Fitting an antibody to a phage-related regulatory protein

A surface that mixes charged side chains with aromatic and aliphatic ones poses a chemical problem: a binder has to cover the greasy parts without stranding the charges away from water. That was the problem for an antibody Fv facing a phage-related regulatory protein from Clostridioides.

The target sequence: MTEDSTYKNPESIHEIIIRKLNSESGKNFKADLSITKALIDKRLKEGYSLEDFYKVIEAKVRRWRYTDMEIYIEPTILFGYEFESYLNEESSLSACNYGDMCYEDMY

The starting antibody: VH: EVKLVESGGDLVKPGGSLKLSCAASGFTFSSHTMSWVRQTPDKRLEWVATITGRSGIAYYPDSVKGRFTISRDNAKNTLYLQIDSLKSEDTAIYFCARGSGNVALGYWGQGTSVTVSS VL: DIVMTQSPATLSVTPGDRVSLSCRASQTNPSGFHWYQQKSHESPRLLIKFASTLESGIPSRFSGSGSGSDFTLSINSVEPEDVGVYYCQNLFLDTLTFGGGTKLEIK

Structure prediction before any mutation:
């Protein structure tokens, strides 16, 4: 049995980004949703790169997976206009107590 | 503590211009997306502008595009809204707001009142 | 363009009642949906983010539900201090849209 019945052109940047998100999060988002494509395209037009998308995905999956925030690991939240804020989360979030089960800088 | 204080609201004539300010404190201003939301006399809330923290990318609804300009001075921790070609429908209380790490607006100022009247 | 329709426009209740406020978006919106309360002479206050996540400091009698285009704010036992106007807010393609509001009154 084969899971791949077709060979086609190289993946679109949308497919590449969503495959990364699905791989990191364990979810199954669709790359062909019009809102998802539109958000990715807006961030690309603003000058962000594929590597920037990877940074946001990796950072937010690391912080939110296995917490009560896990449901917010999804394209419309990650790739909205807070994208820059997520990309530049180099400082710790002040809402996290360092003695608790916080996944931020305590990982 | 996060604090946002708006100023610059006034009584102005149609066709005029006005610049609103929002003084921010209690957080790293340059790291946060900031928004302006207005409340018209019928109590309806309308988003009018958003600006990203460091890149300064601005977003507007079509209803105000071309007349409203959002800007920020990160060295002064101040957000601005320039309103040109004022119309009577711009009469509102203008709130400065900051997200809670997303587009949900968790922090609001007390607002500044703009009245456009002949 | 997203149209946000809130119903009812006004809701008159007795303290202790369980109430529900409805908000419908004209398009499916995966997760950019929030609820605000505004008491007389105050600024709006965030109650619920992402349709169902209660903001810190908000009483547990408030809850939110729904997905796609239909969302509900519930108060399981209304208190006199809950008088005010309630707004839903949606994000779609970097555009924020508020509902027209539901006024909650005590009989």
């Amino acid at each position: 049995m084969t899971e791949d019945s077709t060979y086609k052109n190289p993946e679109s940047i949308h497919e590449i980004i969503i495959r990364k998100l699905n791989s990191e999060s364990g979810k199954n988002f669709k790359a062909d949703l019009s809102i998802t494509k539109a958000l990715i395209d807006k961030r690309l037009k603003e000058g962000y790169s594929l590597e920037d998308f990877y940074k946001v995905i990796e950072a937010k999956v690391r912080r939110w997976r296995y917490t009560d925030m896990e449901i917010y690991i999804e394209p419309t939240i990650l790739f909205g206009y807070e994208f820059e804020s997520y990309l530049n989360e180099e400082s710790s979030l002040s809402a996290c107590n360092y003695g608790d089960m916080c996944y931020e800088d305590m990982y | 503590e996060v604090k946002l204080v708006e100023s610059g609201g006034d009584l102005v004539k149609p066709g005029g211009s006005l610049k609103l300010s929002c003084a921010a404190s209690g957080f790293t201003f340059s790291s946060h997306t900031m928004s302006w939301v207005r409340q018209t006399p019928d109590k309806r809330l309308e988003w009018v502008a958003t600006i990203t923290g460091r890149s300064g990318i601005a977003y507007y609804p079509d209803s105000v595009k071309g007349r409203f300009t959002i800007s920020r001075d990160n060295a002064k921790n101040t957000l601005y809204l320039q309103i040109d070609s004022l119309k009577s429908e711009d009469t509102a209380i203008y709130f400065c707001a900051r997200g809670s790490g997303n587009v949900a607006l968790g922090y609001w100022g007390q607002g500044t009142s703009v009245t456009v009247s002949s | 363009d997203i149209v946000m329709t809130q119903s009812p426009a006004t809701l008159s209740v007795t303290p202790g009642d369980r109430v529900s406020l409805s908000c419908r978006a004209s398009q499916t919106n995966p997760s950019g949906f929030h609820w605000y309360q505004q008491k007389s002479h105050e600024s709006p206050r965030l109650l619920i983010k992402f349709a169902s996540t209660l903001e810190s400091g908000i009483p547990s009698r408030f809850s939110g539900s729904g997905s796609g285009s239909d969302f509900t704010l519930s108060i399981n036992s209304v208190e006199p201090e809950d008088v005010g106007v309630y707004y839903c807010q949606n994000l779609f393609l970097d555009t924020l849209t508020f509902g027209g509001g539901t006024k909650l009154e005590i009989k």

Every structure and outcome here was computed rather than measured. Numbering runs sequentially along each chain. Antibody residues carry the label VH or VL, and unlabelled residues belong to the target.

1. We began with VL D94E. The aspartate formed salt bridges with Lys42 and Arg43, hydrogen-bonded to the Tyr81 backbone and lay near Glu46. In this binder, the swap sharply reduced predicted binding. No reliable pose emerged. Since the charge was unchanged, the extra methylene probably spoiled a closely spaced polar network.

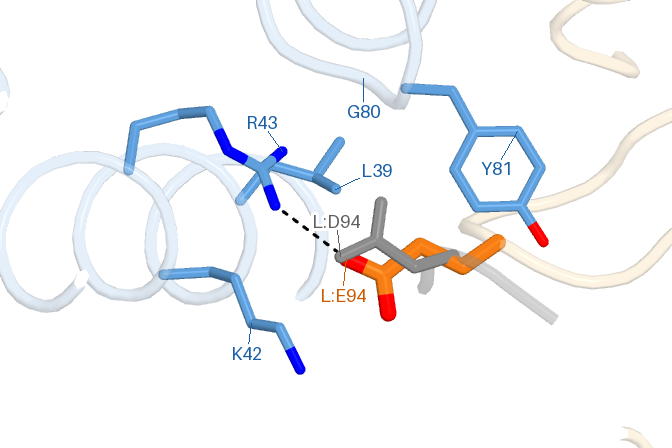
VL D94E is shown near Lys42, Arg43 and Tyr81, with the old side chain gray, the new one orange and target residues blue. Dashes in these pictures mark polar contacts in a single prediction; the text goes by what most predictions agree on, which may be fewer bonds.

2. Next came VH S100E + VH G101E. The serine had no steady contact, while the glycine backbone hydrogen-bonded to Tyr86. The modelled variant seemed to bind far less strongly than the starting design. It could not be placed confidently. Two adjacent carboxylates may have been too much for an acidic neighborhood, though neither swap was isolated.

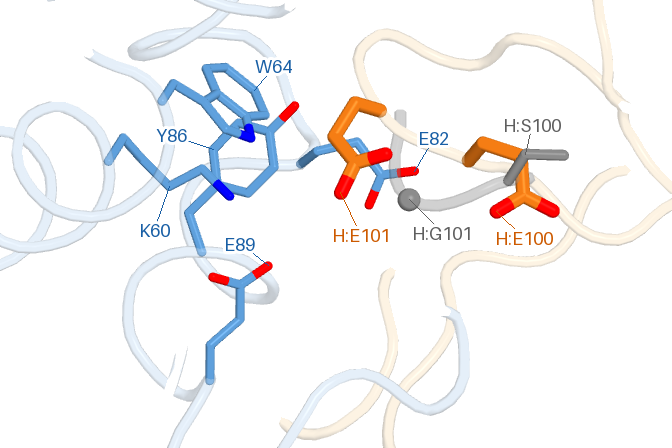
VH S100E + VH G101E is laid onto the earlier pose, near Lys60, Glu82, Tyr86 and Glu89.

3. In VH T33V + VH G101E + VL T53K, the VH threonine had touched Tyr81 and hydrogen-bonded to Glu82, the glycine had bonded to Tyr86, and the VL threonine to Tyr72. Judged against the start, the predicted hold was much looser. The complex had no dependable arrangement. Losing the hydroxyl beside Glu82 was one possible cause.

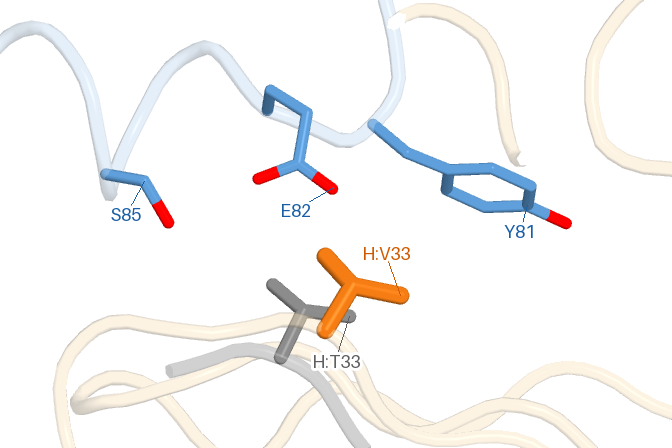
VH T33V is shown with Tyr81, Glu82 and Ser85.

4. VH G56Y + VL T95I replaced two residues with no lasting target contact. Computationally, this design bound favorably compared with the start and became the best design so far. Neither new side chain engaged the target steadily, and VL Pro30 lost its contact with Thr76, so the contacts did not explain the gain.

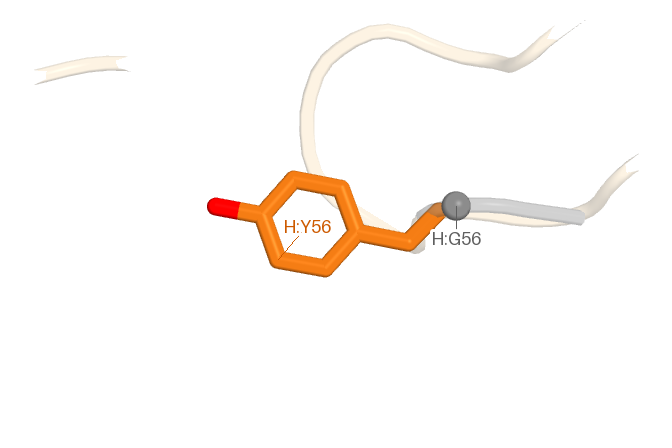
VH G56Y is shown, with no target residue close enough to draw.

5. On that background came VH F27H + VH R54K + VH G99K. The phenylalanine had no steady partner, the arginine touched Asn88 and bonded through its backbone to Glu84, and the glycine grazed Glu82. Together, the swaps left predicted binding about unchanged and were dropped. VH Lys99 formed a salt bridge with Glu82, but VH Thr52 let go of Glu84, so gains and losses may have cancelled.

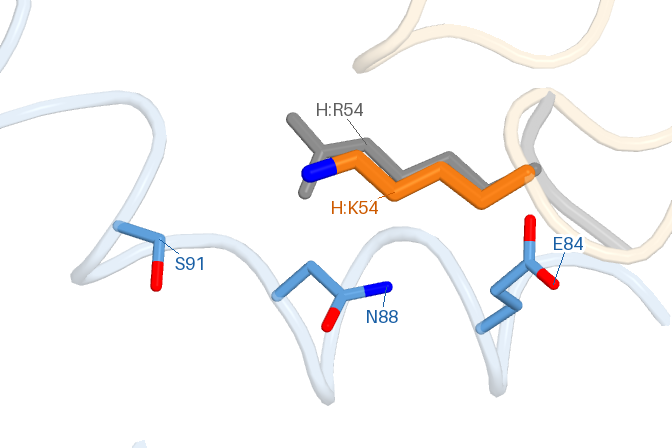
VH R54K is shown with Glu84, Asn88 and Ser91.

6. VH A104I + VL L96I changed an alanine without steady contacts and a leucine resting against Tyr81. The variant seemed, in prediction, to bind less strongly than the best design so far. Both isoleucines touched Tyr81. VH Ile104 also reached Glu82, which lost its contacts with VH Thr33 and VH Val103, perhaps through crowding.

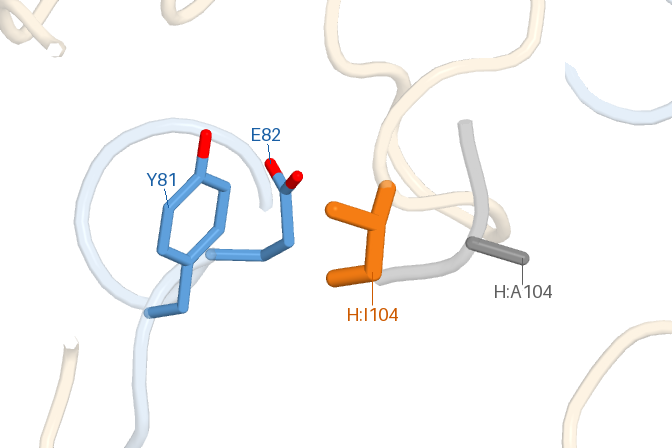
VH A104I is shown with Tyr81 and Glu82.

7. VL L93Q replaced a leucine that lay against Leu39. Judged against the best design so far, the computed hold was far looser. No trustworthy pose remained. A polar amide was probably a poor substitute for leucine on this hydrophobic stretch of helix.

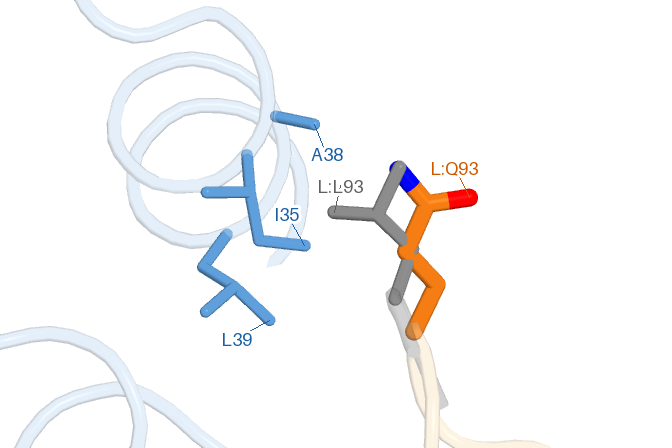
VL L93Q is shown with Ile35, Ala38 and Leu39.

8. Then came VH G99Q + VL S31G + VL F50A. The glycine had grazed Glu82, the serine had brushed Ile35, Thr76 and Ile77, and the phenylalanine had covered Tyr72 and Ile77. Computationally, this design bound very unfavorably compared with the best so far. The glutamine hydrogen-bonded to Tyr81 and Glu82, but the alanine reached only Tyr72. Losing the aromatic ring plausibly outweighed the new bonds, although the swaps were not separated.

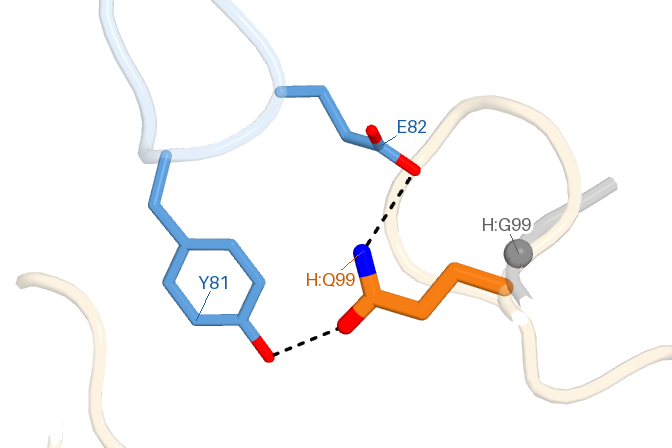
VH G99Q is shown with Tyr81 and Glu82.

9. VH T33I + VH R54K + VL D94E altered the threonine bonded to Glu82 and Ser85, the arginine beside Glu84 and Asn88, and the aspartate paired with Lys42 and Arg43. In this binder, the combination greatly reduced predicted binding. The pose became uncertain. VL D94E had done similar damage alone and may have sufficed here.

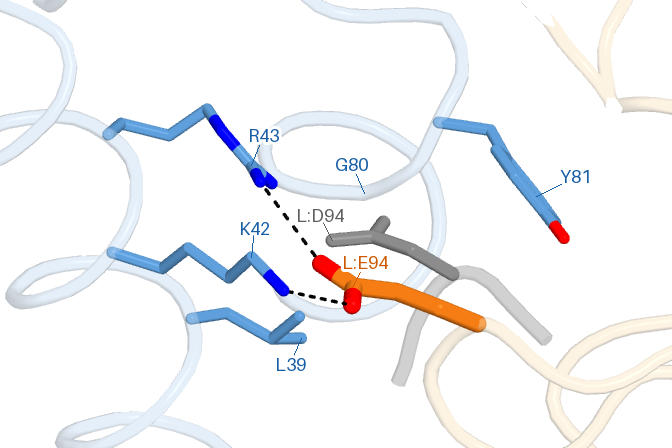
VL D94E is shown with Lys42, Arg43 and Tyr81.

10. In VH G101E + VH V103G + VL T53K, the outgoing residues had contacted Tyr86, Glu82 and Tyr72, respectively. The modelled variant seemed to bind more strongly than the best design so far, and all three swaps were kept. The glutamate lay against Trp64 and Tyr86, the lysine against Met69 and Tyr72, and VH Asn102 reached Ile77. Two of these swaps had appeared in design 3, so context mattered. Keeping VH Thr33 or freeing the loop with glycine may have helped.

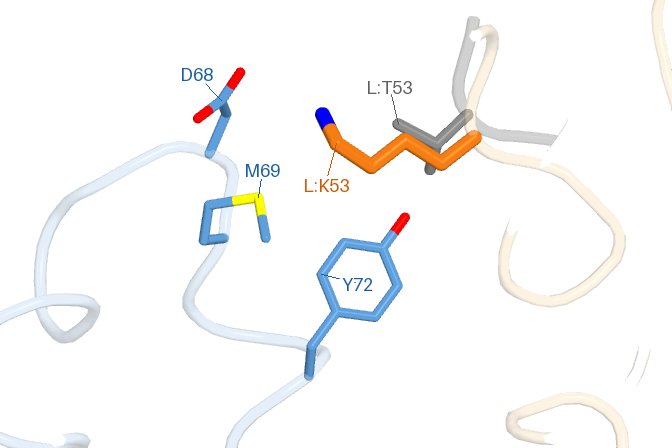
VL T53K is shown with Asp68, Met69 and Tyr72.

11. VL L96I now came alone, at the leucine touching Tyr81. Against the best design so far, its predicted hold was neither firmer nor looser, and leucine stayed. Isoleucine kept the contact, although VL Asp94 lost its bond to the Tyr81 backbone. Either aliphatic shape apparently served.

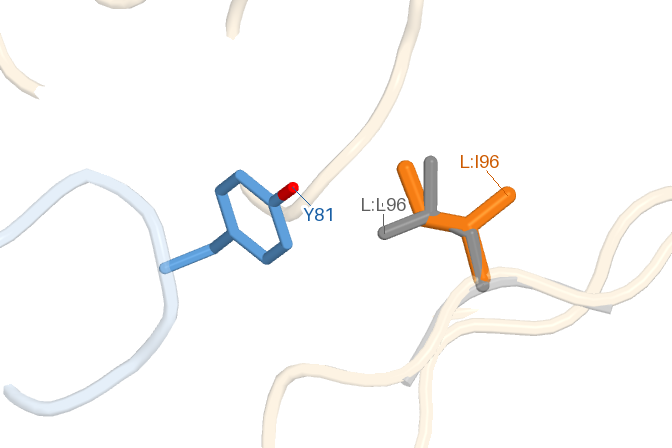
VL L96I is shown with Tyr81.

12. VH T33R + VH T50V + VH I57A changed two threonines against Tyr81, the first also bonded to Glu82 and Ser85, and an isoleucine against Glu46 and Tyr48. Computationally, this design bound comparably to the best so far and was set aside. The arginine formed a salt bridge with Glu46 and bonded to the Tyr81 backbone. Its closeness to Arg43, the alanine's scant contact and lost bonds to Glu84 may have offset that.

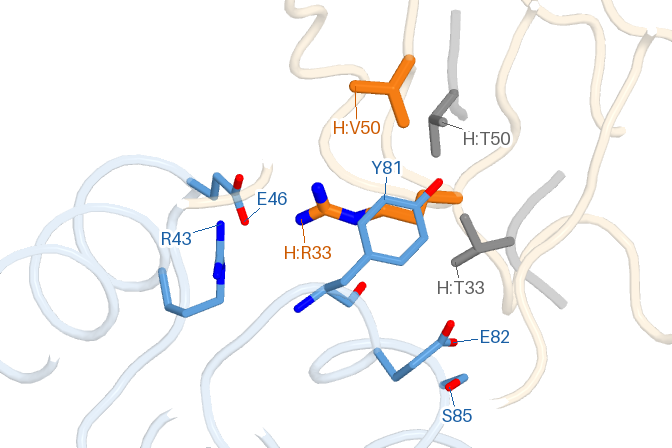
VH T33R + VH T50V is shown with Arg43, Glu46, Tyr81 and Glu82.

13. VL L93W enlarged the leucine then touching Ala38 and Leu39. In this binder, the swap cut predicted binding severely. Tryptophan reached Ile35 as well, but VH Thr33 and VH Tyr59 lost their packing against Tyr81. The bulky ring probably disturbed the fit elsewhere.

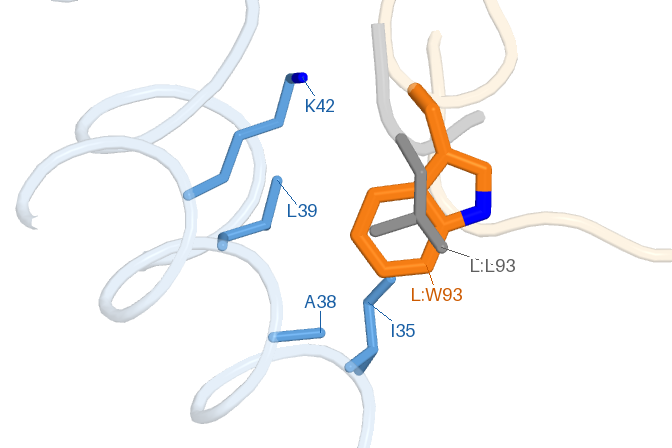
VL L93W is shown with Ile35, Ala38, Leu39 and Lys42.

14. VH T52I + VH S55H replaced two small hydroxyl residues, both hydrogen-bonded to Glu84. The modelled variant seemed to bind much less strongly than the best design so far. Histidine bonded to Glu84 and Asn88, while isoleucine only pressed against Glu84, and VH Tyr59 lost its packing with Glu46. The pair may have been too bulky around that carboxylate.

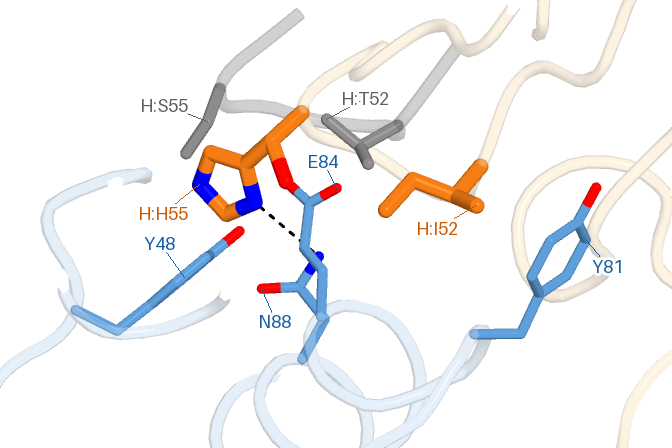
VH T52I + VH S55H is shown with Tyr48, Tyr81, Glu84 and Asn88.

15. VH Y56F removed the hydroxyl from a tyrosine that only skimmed Glu84. Judged against the best design so far, the computed hold was about the same, and tyrosine stayed. Phenylalanine skimmed Glu84 too, suggesting that the hydroxyl contributed little.

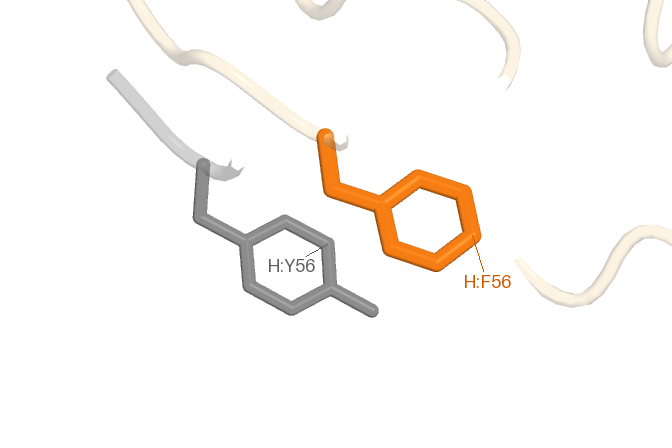
VH Y56F is shown, with no target residue within drawing range.

16. VH A104I returned alone, at an alanine still lacking steady contacts. Computationally, this design bound favorably compared with the best so far, and the swap was kept. Isoleucine made no steady contact either, but the pose shifted. VH Glu101 paired with Lys60, and VH Thr50 and VH Arg54 gained hydrogen bonds to Tyr81 and Asn88, while VH Thr52 and VL Ser31 lost theirs to Glu84 and Glu74. The benefit was probably indirect, and VH V103G may have supplied room that design 6 lacked.

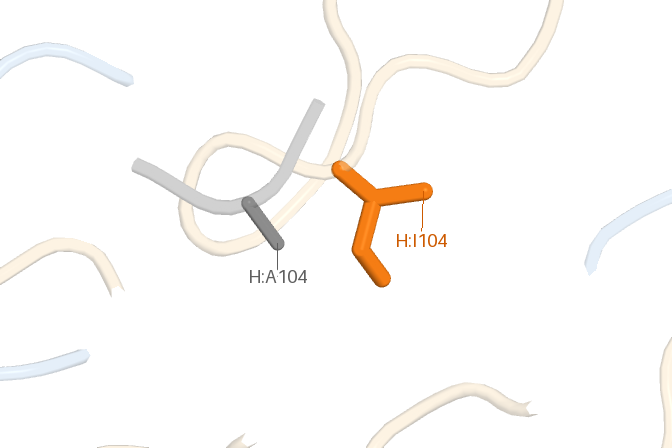
VH A104I is shown, with no target residue near enough to appear.

Design 16 was the best overall, with a confidently modelled interface and far better predicted binding than the start. It carried VH G56Y + VH G101E + VH V103G + VH A104I + VL T53K + VL T95I.

Its sequence: VH: EVKLVESGGDLVKPGGSLKLSCAASGFTFSSHTMSWVRQTPDKRLEWVATITGRSYIAYYPDSVKGRFTISRDNAKNTLYLQIDSLKSEDTAIYFCARGSENGILGYWGQGTSVTVSS VL: DIVMTQSPATLSVTPGDRVSLSCRASQTNPSGFHWYQQKSHESPRLLIKFASKLESGIPSRFSGSGSGSDFTLSINSVEPEDVGVYYCQNLFLDILTFGGGTKLEIK

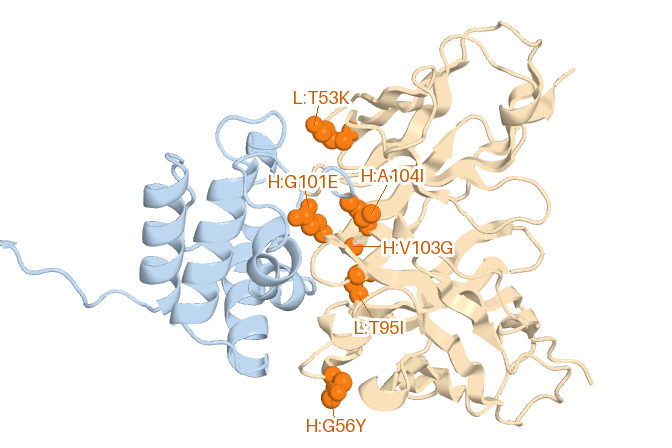
The whole final complex is shown with the target pale blue, the antibody pale orange and the changed side chains as orange spheres.

So what did this target want? Most clearly, the predictions favored a short carboxylate, VL Asp94, between Lys42 and Arg43, and a medium-sized hydrophobe, VL Leu93, against Ile35 and Leu39. The preferred model also surrounded Tyr81 with VH Thr50, VH Tyr59 and VL Leu91, offered small hydroxyls from VH Thr33 and VH Ser55 to Glu82 and Glu84, and set the ring of VL Phe50 against Trp64, Met69 and Tyr72.

Around that core, the predictions favored complementary charges, VH Glu101 by Lys60 and VL Lys53 by Asp68, as a package with VH Gly103, and then VH Ile104 on that background. They argued against lengthening VL Asp94 or making VL Leu93 polar or bulky. Less certainly, because those swaps came in groups, they disfavored stripping the ring from VL Phe50, making VH Thr33 purely hydrophobic, placing adjacent acids at VH positions 100 and 101, and crowding Glu84 with larger side chains.